A glutamate projects from a helix of the target, a PadR family transcriptional regulator from the Terrabacteria group, and meets four side chains of the starting nanobody at once. All structures and binding effects described here are computed, and none has been measured.

Target sequence: MVLGTARKPVPELSRGVVEHCVLSLVRDEPSYAFEIVRVLGSRGLVTSEGTIYPLLARLRRDGLVSTIWRESDAGPPRRYYRITTAGRQILDTFVADWASFRDAVDALLPAATLNEVQ

Starting binder sequence: QLQLVESGGGLVQPGGSLRLSCEASGFTFSSSKRYWYRQAPGKQRELVAFIRRNGITFYADSVKGRFTISRDNAKNTVYLQMNSLRPEDTAIYYCVTGRSTEGYYRDYWGKGTPVTVSS

Computed backbone of the complex, before any changes:
């Protein structure tokens, strides 16, 4: 199986998806930035960590995530990210829109693509 | 008090396998994320793998395809199955978990279990 070699999506498809994937990861549990980078990178959703750190800064500035500093025994202090109430509302809206968008696209895609996925 | 005890380390030939275990005791919470780190002599600690509360996993490139992380929440235990071991896998392996309560976060480290891979 190709779980470690996920297809890289086209840039237009991935941009909005990546932001909400980040919100989803930090909704499930507070997360270090390095975890987010590793999870998204291993799935081919980002190509460099240089994408994720500015994204997190924007999400924090916009009030969609918050941070807690945590002392580390073996290095510099690390920032945990967790979702805010506003972030949860944004994520919930995206998930609803995504389901409708996905279903609409799937209804129109050729059967060969669907057979290939099934 | 939360304690993490690693076991399953030892001496093994290249190509061999080991299964590491990490049991949590004291305050135990189902469904918390777990990390495996390792530290070879003279080197910095490096992340090997982790498993998130919801089951999402990650593997360092150096171990991907050879190591598998898993958990048994009923036993508060995390495992690292290490196959096709190489001499460069020689290190002390540490289990790490976070305890999260309102306004308070702390990472807990086990004492480590040594793994030596040599002929």
């Amino acid at each position: 199986m190709v779980l470690g070699t996920a297809r890289k999506p086209v840039p237009e498809l991935s941009r909005g998806v990546v932001e909400h994937c980040v919100l989803s990861l930090v909704r499930d549990e507070p997360s270090y930035a390095f975890e987010i980078v590793r999870v998204l990178g291993s799935r081919g959703l980002v190509t460099s960590e240089g994408t994720i750190y500015p994204l997190l800064a924007r999400l924090r500035r916009d009030g969609l995530v918050s941070t807690i500093w945590r002392e580390s025994d073996a290095g510099p202090p690390r920032r945990y990210y967790r979702i805010t109430t506003a972030g949860r509302q944004i994520l919930d809206t995206f998930v609803a829109d995504w389901a409708s968008f996905r279903d609409a696209v799937d209804a129109l895609l050729p059967a060969a693509t669907l057979n290939e996925v099934q | 008090q939360l304690q993490l005890v690693e076991s399953g380390g030892g001496l093994v030939q290249p190509g061999g396998s080991l299964r590491l275990s990490c049991e949590a005791s004291g305050f135990t919470f189902s469904s918390s994320k777990r990390y495996w780190y390792r530290q070879a002599p003279g080197k910095q600690r490096e992340l090997v793998a982790f498993i998130r509360r919801n089951g999402i996993t990650f593997y360092a490139d150096s171990v991907k395809g050879r190591f598998t992380i898993s958990r048994d929440n009923a036993k508060n235990t995390v495992y690292l199955q290490m196959n096709s071991l190489r001499p460069e896998d020689t290190a002390i392996y540490y289990c790490v978990t976070g305890r999260s309560t309102e306004g308070y976060y702390r990472d807990y480290w086990g004492k480590g279990t040594p793994v030596t891979v040599s002929s």

Residues are numbered sequentially along each chain, and mutations always refer to the binder. The glutamate, target Glu35, forms salt bridges with binder Lys33 and Arg52 and lies against binder Tyr35 and Phe50. Nearby, the binder's CDR3 loop reaches target Arg70 and Tyr80. Each trial mutates the baseline, the best design so far.

## Trial 1: R53A+Y105E+D107V

In CDR2, the backbone of Arg53 hydrogen-bonds to target Glu29. In CDR3, Tyr105 lies against target Arg70 and Tyr80, and Asp107 pairs with that arginine. The triple mutant's complex is predicted to be looser than the baseline's. No reliable pose emerges, and the three effects cannot be separated.

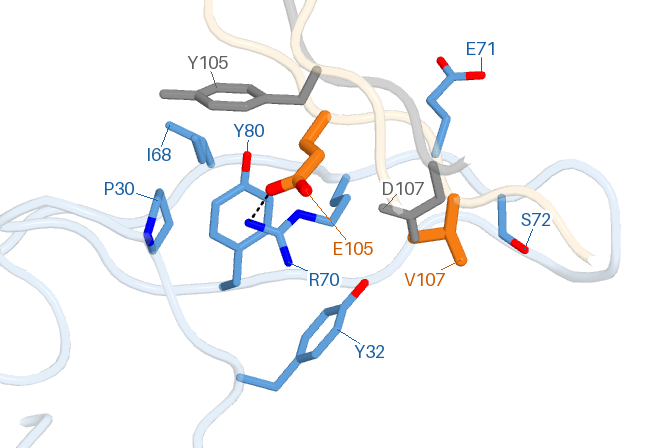
Y105E+D107V, with old side chains gray, new ones orange, and target residues, including Arg70 and Tyr80, blue. The close-ups each come from a single predicted structure, whose polar contacts are dashed; a bond that most other predictions lack is treated as absent in the text.

## Trial 2: D107Y

Asp107, now changed alone, has a salt bridge to target Arg70 and a hydrogen bond to target Tyr32. Predicted affinity after D107Y stands far below the baseline's. The binder cannot be placed with confidence, plausibly because a bulky neutral ring is a poor substitute for a small carboxylate beside arginine.

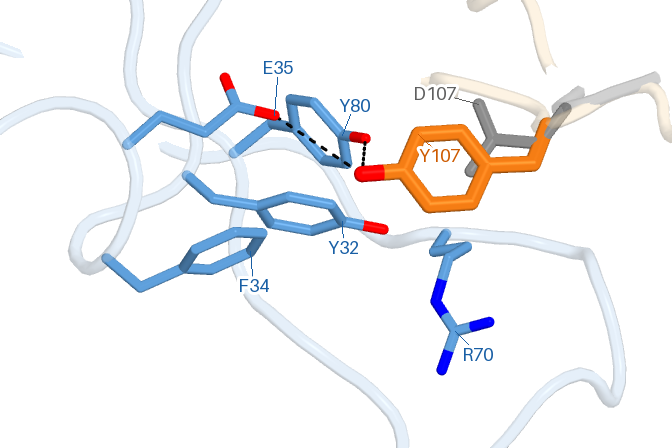
D107Y beside target Tyr32 and Arg70.

## Trial 3: F50R

Phe50 in CDR2 rests on target Glu35 and Val39. F50R pushes computed binding sharply downward, leaving no dependable pose. Although arginine could pair with glutamate, this position seems to need a nonpolar face against the helix.

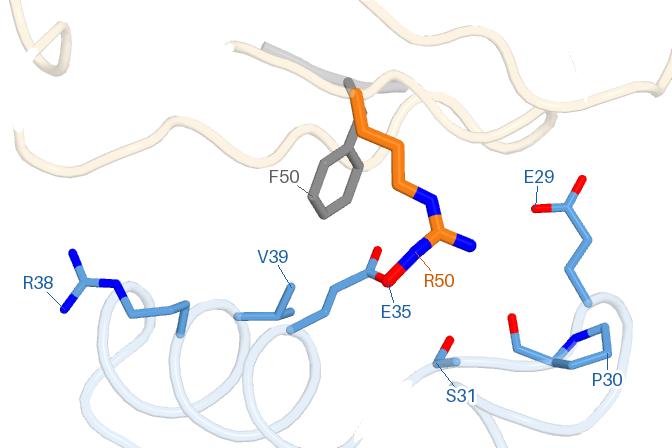
F50R beside target Glu35, Arg38 and Val39.

## Trial 4: F50H+G98D+R106W

Phe50 changes along with two CDR3 residues: Gly98, which grazes target Arg70, and Arg106, whose backbone hydrogen-bonds to it. The predicted effect is to weaken binding greatly. The new contacts are uncertain. Losing the phenyl ring may again matter, but any of the mutations could contribute.

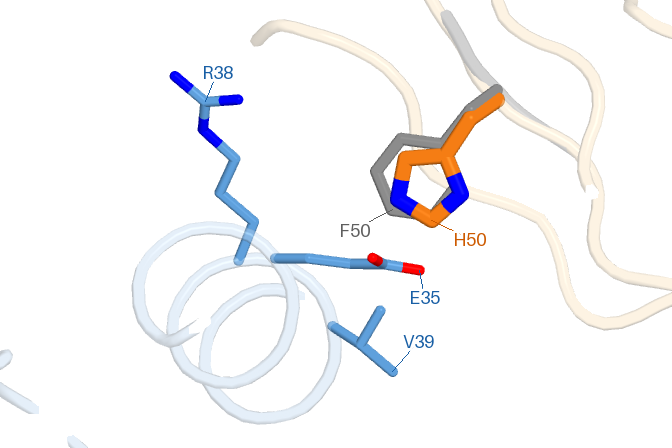
F50H beside target Glu35, Arg38 and Val39.

## Trial 5: D107G

Glycine removes the side chain that links Asp107 to target Tyr32 and Arg70. The modelled complex is likely looser than the baseline's. Gly107 only brushes Arg70, and binder Arg52 loses its salt bridge to target Glu35, suggesting that the aspartate helps seat the wider interface.

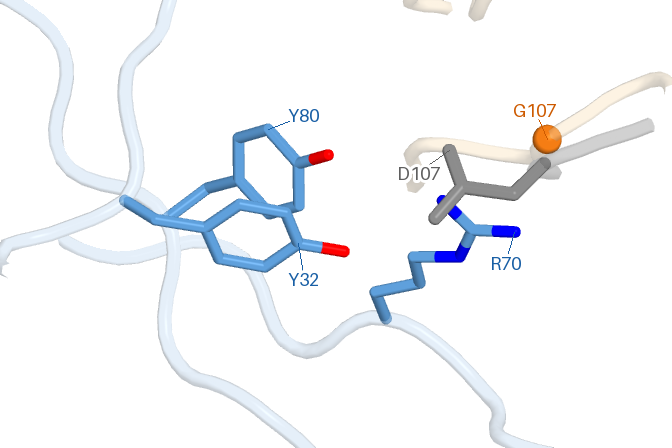
D107G near target Tyr32, Arg70 and Tyr80.

## Trial 6: Y35R

Tyr35 in CDR1 lies against target Phe34 and Glu35 and hydrogen-bonds to the latter. Computed affinity after Y35R falls far below the baseline's. No reliable structure results, but positive charge apparently cannot replace the fit of the ring and hydroxyl.

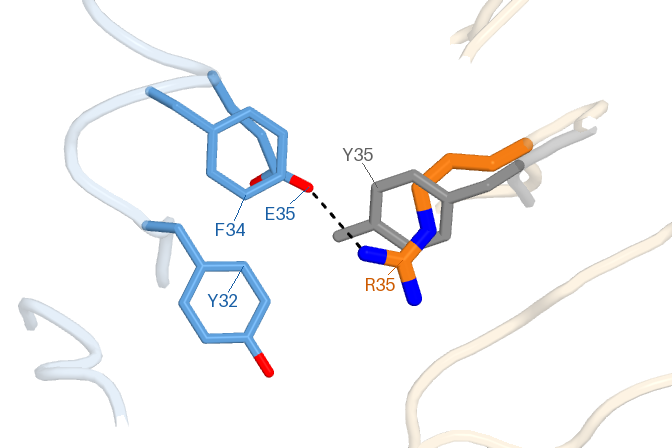
Y35R beside target Phe34 and Glu35.

## Trial 7: R52F

Arg52 in CDR2 touches target Leu25 and Glu29, hydrogen-bonds to target Ser31 and pairs with Glu35. R52F moves predicted binding essentially nowhere, and the baseline stays. Phe52 contacts target Leu25 and Val39, and binder Ile56 also reaches Leu25, so nonpolar packing may offset the lost polar bonds.

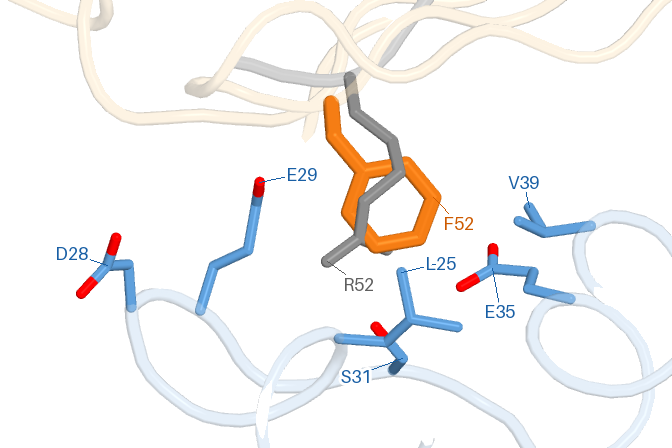
R52F among target Leu25, Ser31, Glu35 and Val39.

## Trial 8: D107L

Leucine resembles Asp107 in shape but cannot make its polar bonds to target Tyr32 and Arg70. What D107L does to computed binding is weaken it severely. The pose becomes uncertain, consistent with a need for the carboxylate itself.

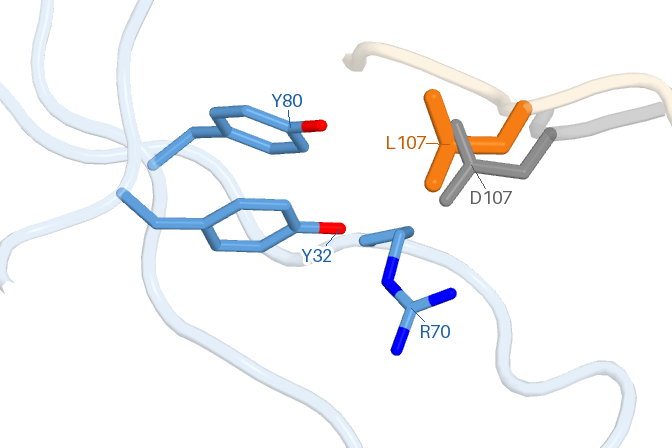
D107L near target Tyr32, Arg70 and Tyr80.

## Trial 9: F58L+R106K+D107E

Phe58 in CDR2 rests on target Arg38, while Arg106 and Asp107 engage target Arg70. This mutant's complex is expected to be looser than the baseline's. Leu58 touches target Arg38 and Val39, Lys106 has no lasting contact, and Glu107 keeps the salt bridge but loses target Tyr32. Conservative mutations may preserve chemistry while disturbing geometry, though none is isolated here.

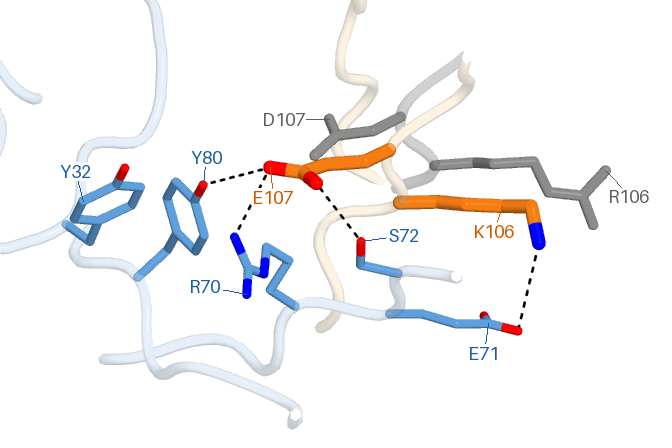
R106K+D107E near target Tyr32, Arg70 and Glu71.

## Trial 10: K33E

Lys33 in CDR1 forms salt bridges with target Glu29 and Glu35. Predicted affinity after the charge reversal stands below the baseline's. Glu33 pairs with target Arg70 instead, which apparently does not repay the loss of a positive charge between two acids.

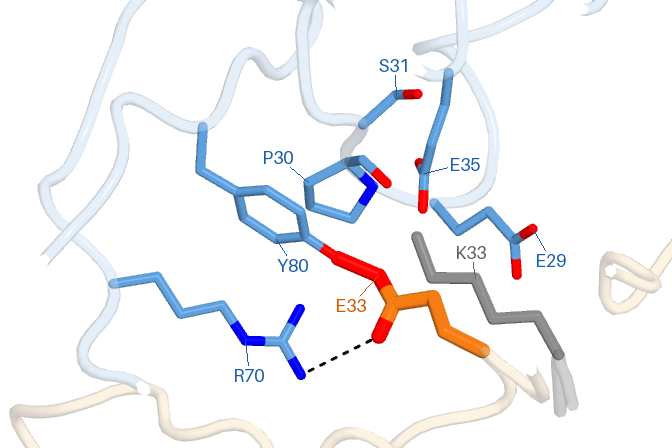
K33E among target Glu29, Glu35 and Arg70.

## Trial 11: R52Y

Tyrosine replaces Arg52, which contacts target Leu25, Glu29, Ser31 and Glu35. R52Y pushes predicted binding upward and is carried into a new baseline. Tyr52 lies against Leu25 and keeps the hydrogen bond to target Ser31. Arginine offers that bond and phenylalanine an aromatic ring, so tyrosine probably gains by supplying both.

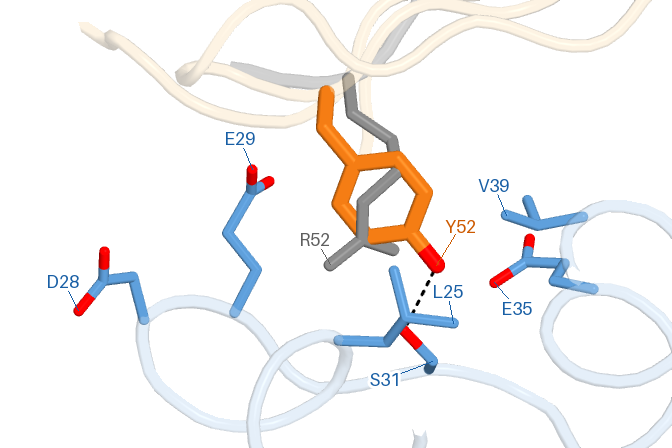
R52Y among target Leu25, Glu29 and Ser31.

## Trial 12: Y105L

In the new baseline, Tyr105 touches target Pro30, Arg70 and Tyr80 and makes backbone hydrogen bonds with target Trp69 and Glu71. Y105L leaves computed binding about as it is and is not kept. Leucine still touches Arg70 and Tyr80, which may be enough here.

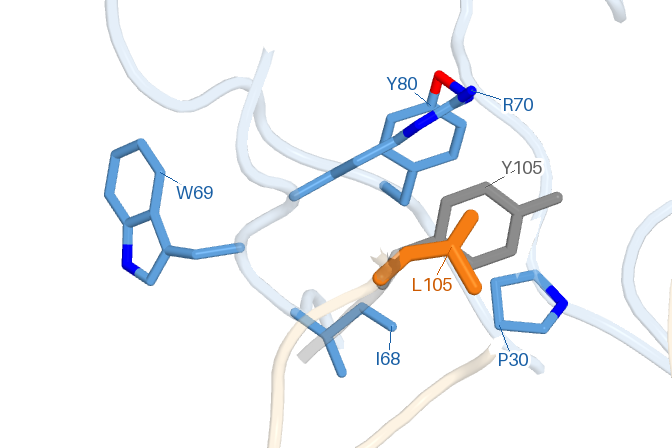
Y105L near target Pro30, Arg70 and Tyr80.

## Trial 13: F50T+R53N+S100N

Phe50 covers target Glu35 and Val39, the Arg53 backbone bonds to target Glu29, and Ser100 in CDR3 grazes target Ile68. The mutant complex is predicted to be far looser than the baseline's, with no trustworthy pose. Every variant lacking Phe50 fares badly, making F50T the leading suspect, though an unproven one.

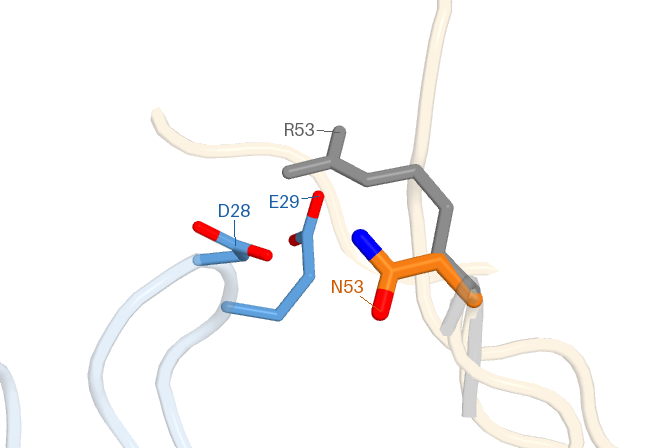
R53N beside target Asp28 and Glu29.

## Trial 14: S31G

The binder's own Ser31, in CDR1, only brushes target Glu29. Expected affinity after S31G stands roughly level with the baseline's, and serine stays. Glycine makes no lasting contact, suggesting that this side chain contributes little.

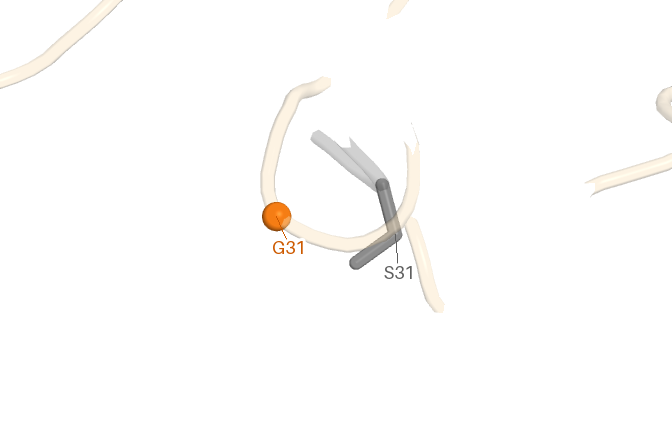
S31G, with no target residue close enough to draw.

## Trial 15: T57L+F58Q+Y105V

The Thr57 backbone in CDR2 hydrogen-bonds to target Arg43, Phe58 rests on target Arg38 and Ser42, and Tyr105 bonds to the target strand. Together the mutations push modelled binding downward. Gln58 gains a hydrogen bond to Ser42, but Leu57 and Val105 lack their predecessors' backbone bonds. Those losses may outweigh the gain, though no single mutation can be blamed.

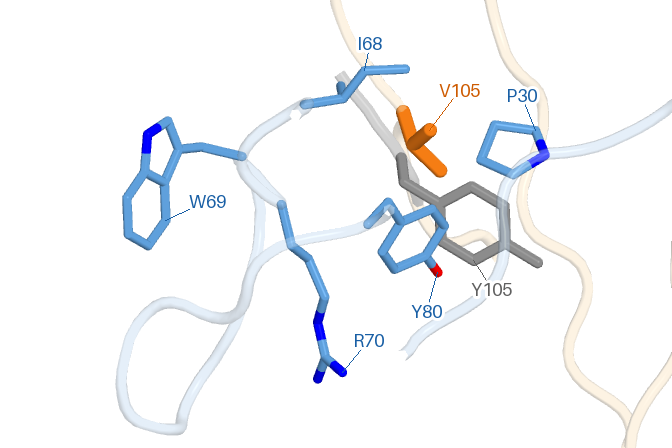
Y105V near target Pro30, Ile68 and Tyr80.

## Trial 16: S100R

Ser100 has only a glancing contact with target Ile68. S100R leaves predicted binding essentially unchanged and is not retained. Arg100 approaches target Arg82, where like charges may cancel any benefit of a longer side chain.

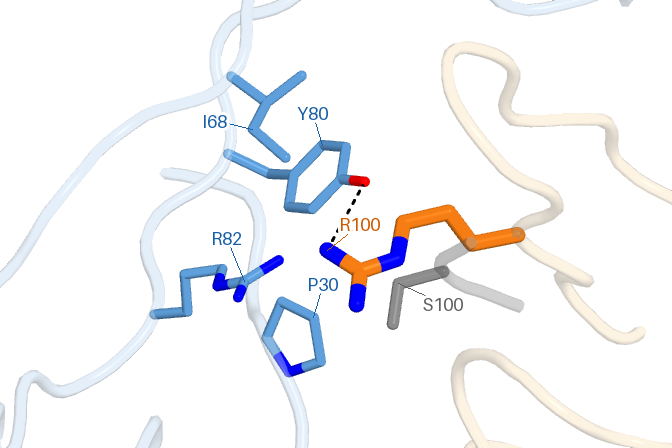
S100R near target Ile68 and Arg82.

## Trial 17: S32Y+S100L+E102P

Ser32 in CDR1 grazes target Glu29, Ser100 grazes target Ile68, and Glu102 in CDR3 has no stable partner. The mutant complex is predicted to be tighter, and this design becomes the baseline. Leu100 settles against target Pro30 and Ile68, while binder Tyr32 and Pro102 add no contacts. Nonpolar packing is a plausible cause, but proline may also stiffen the loop, and the credit cannot be divided.

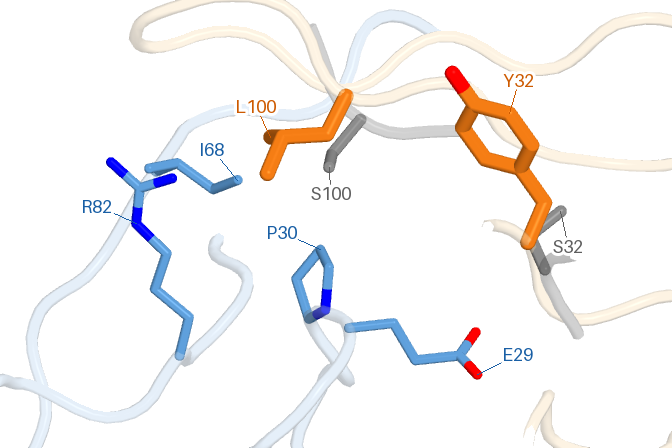
S32Y+S100L near target Glu29, Pro30 and Ile68.

## Trial 18: T101L

Thr101 in CDR3 makes no persistent target contact. Computed affinity after T101L stands above the baseline's, so the mutation is carried forward. The Leu101 backbone hydrogen-bonds to target Arg70, and binder Leu47, Phe50 and Leu100 gain packing with target Phe34, Arg38 and Tyr80, respectively. Binder Asp107 gives up its bridge to Arg70, and Tyr105 leaves target Pro30 and Trp69. The benefit probably comes from reseating the loop, since the new side chain itself shows no packing against the target.

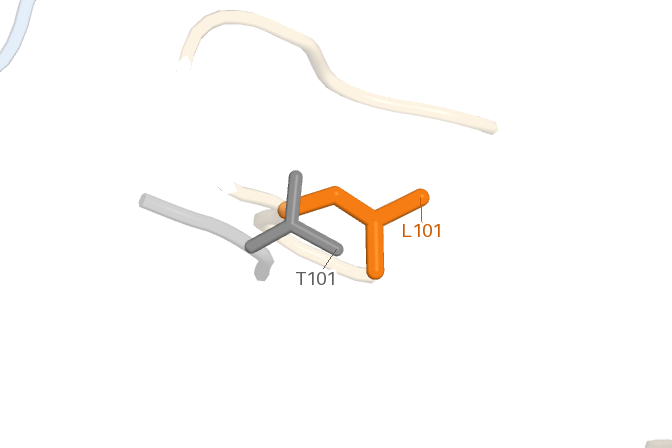
T101L, with the old binder laid onto the new pose and no target residue close enough to draw.

## Trial 19: G98E

Gly98 has no lasting target contact in this baseline. G98E pushes predicted binding neither up nor down appreciably and is not kept. Glu98 pairs with target Arg78 and hydrogen-bonds to target Tyr80, but it also sits near target Glu35, so repulsion may cancel the gains.

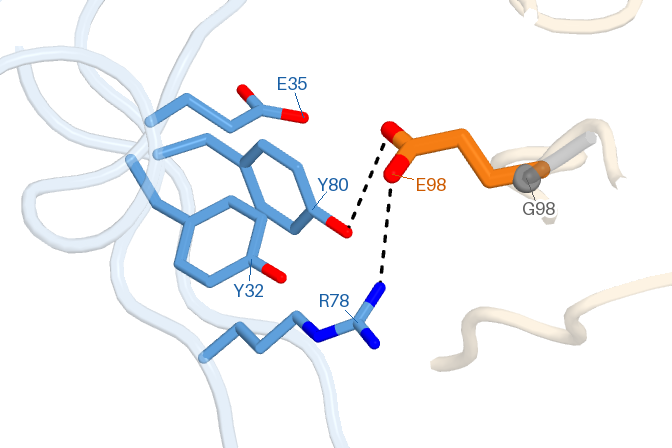
G98E among target Glu35, Arg78 and Tyr80.

## What the target wants from a binder

The best design carries S32Y+R52Y+S100L+T101L+E102P. It is predicted to bind far better than the starting nanobody, and its interface is modelled with confidence.

Final binder sequence: QLQLVESGGGLVQPGGSLRLSCEASGFTFSSYKRYWYRQAPGKQRELVAFIYRNGITFYADSVKGRFTISRDNAKNTVYLQMNSLRPEDTAIYYCVTGRLLPGYYRDYWGKGTPVTVSS

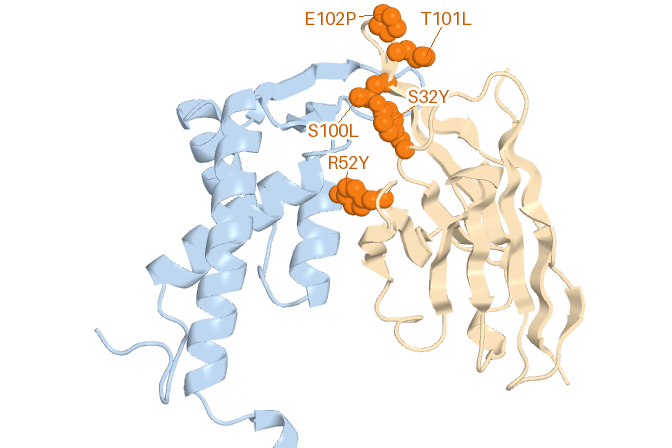
The final complex, with the target pale blue, the binder pale orange and the mutated side chains as orange spheres.

Around target Glu35, the predictions favor one positive charge and several aromatic rings. Binder Lys33 bridges target Glu29 and Glu35, Tyr35 adds a hydrogen bond, and Phe50 and Phe58 cover the target helix. Binder position 52 does best with tyrosine, which combines packing against target Leu25 with a hydrogen bond to target Ser31.

In CDR3, the predictions favor leucines at 100 and 101, the first tested only alongside S32Y and E102P. Binder Tyr105 lies along target Arg70 to Ser72, although leucine is tolerated there in an earlier baseline. Position 107 favors aspartate facing a target arginine, initially Arg70 and finally Arg78.

The changes to avoid in the binder are arginine in place of the rings at 35 or 50, an acid at 33, and a neutral residue at 107. Charges added close to like charges on the target bring no predicted gain, even when they also form a new salt bridge.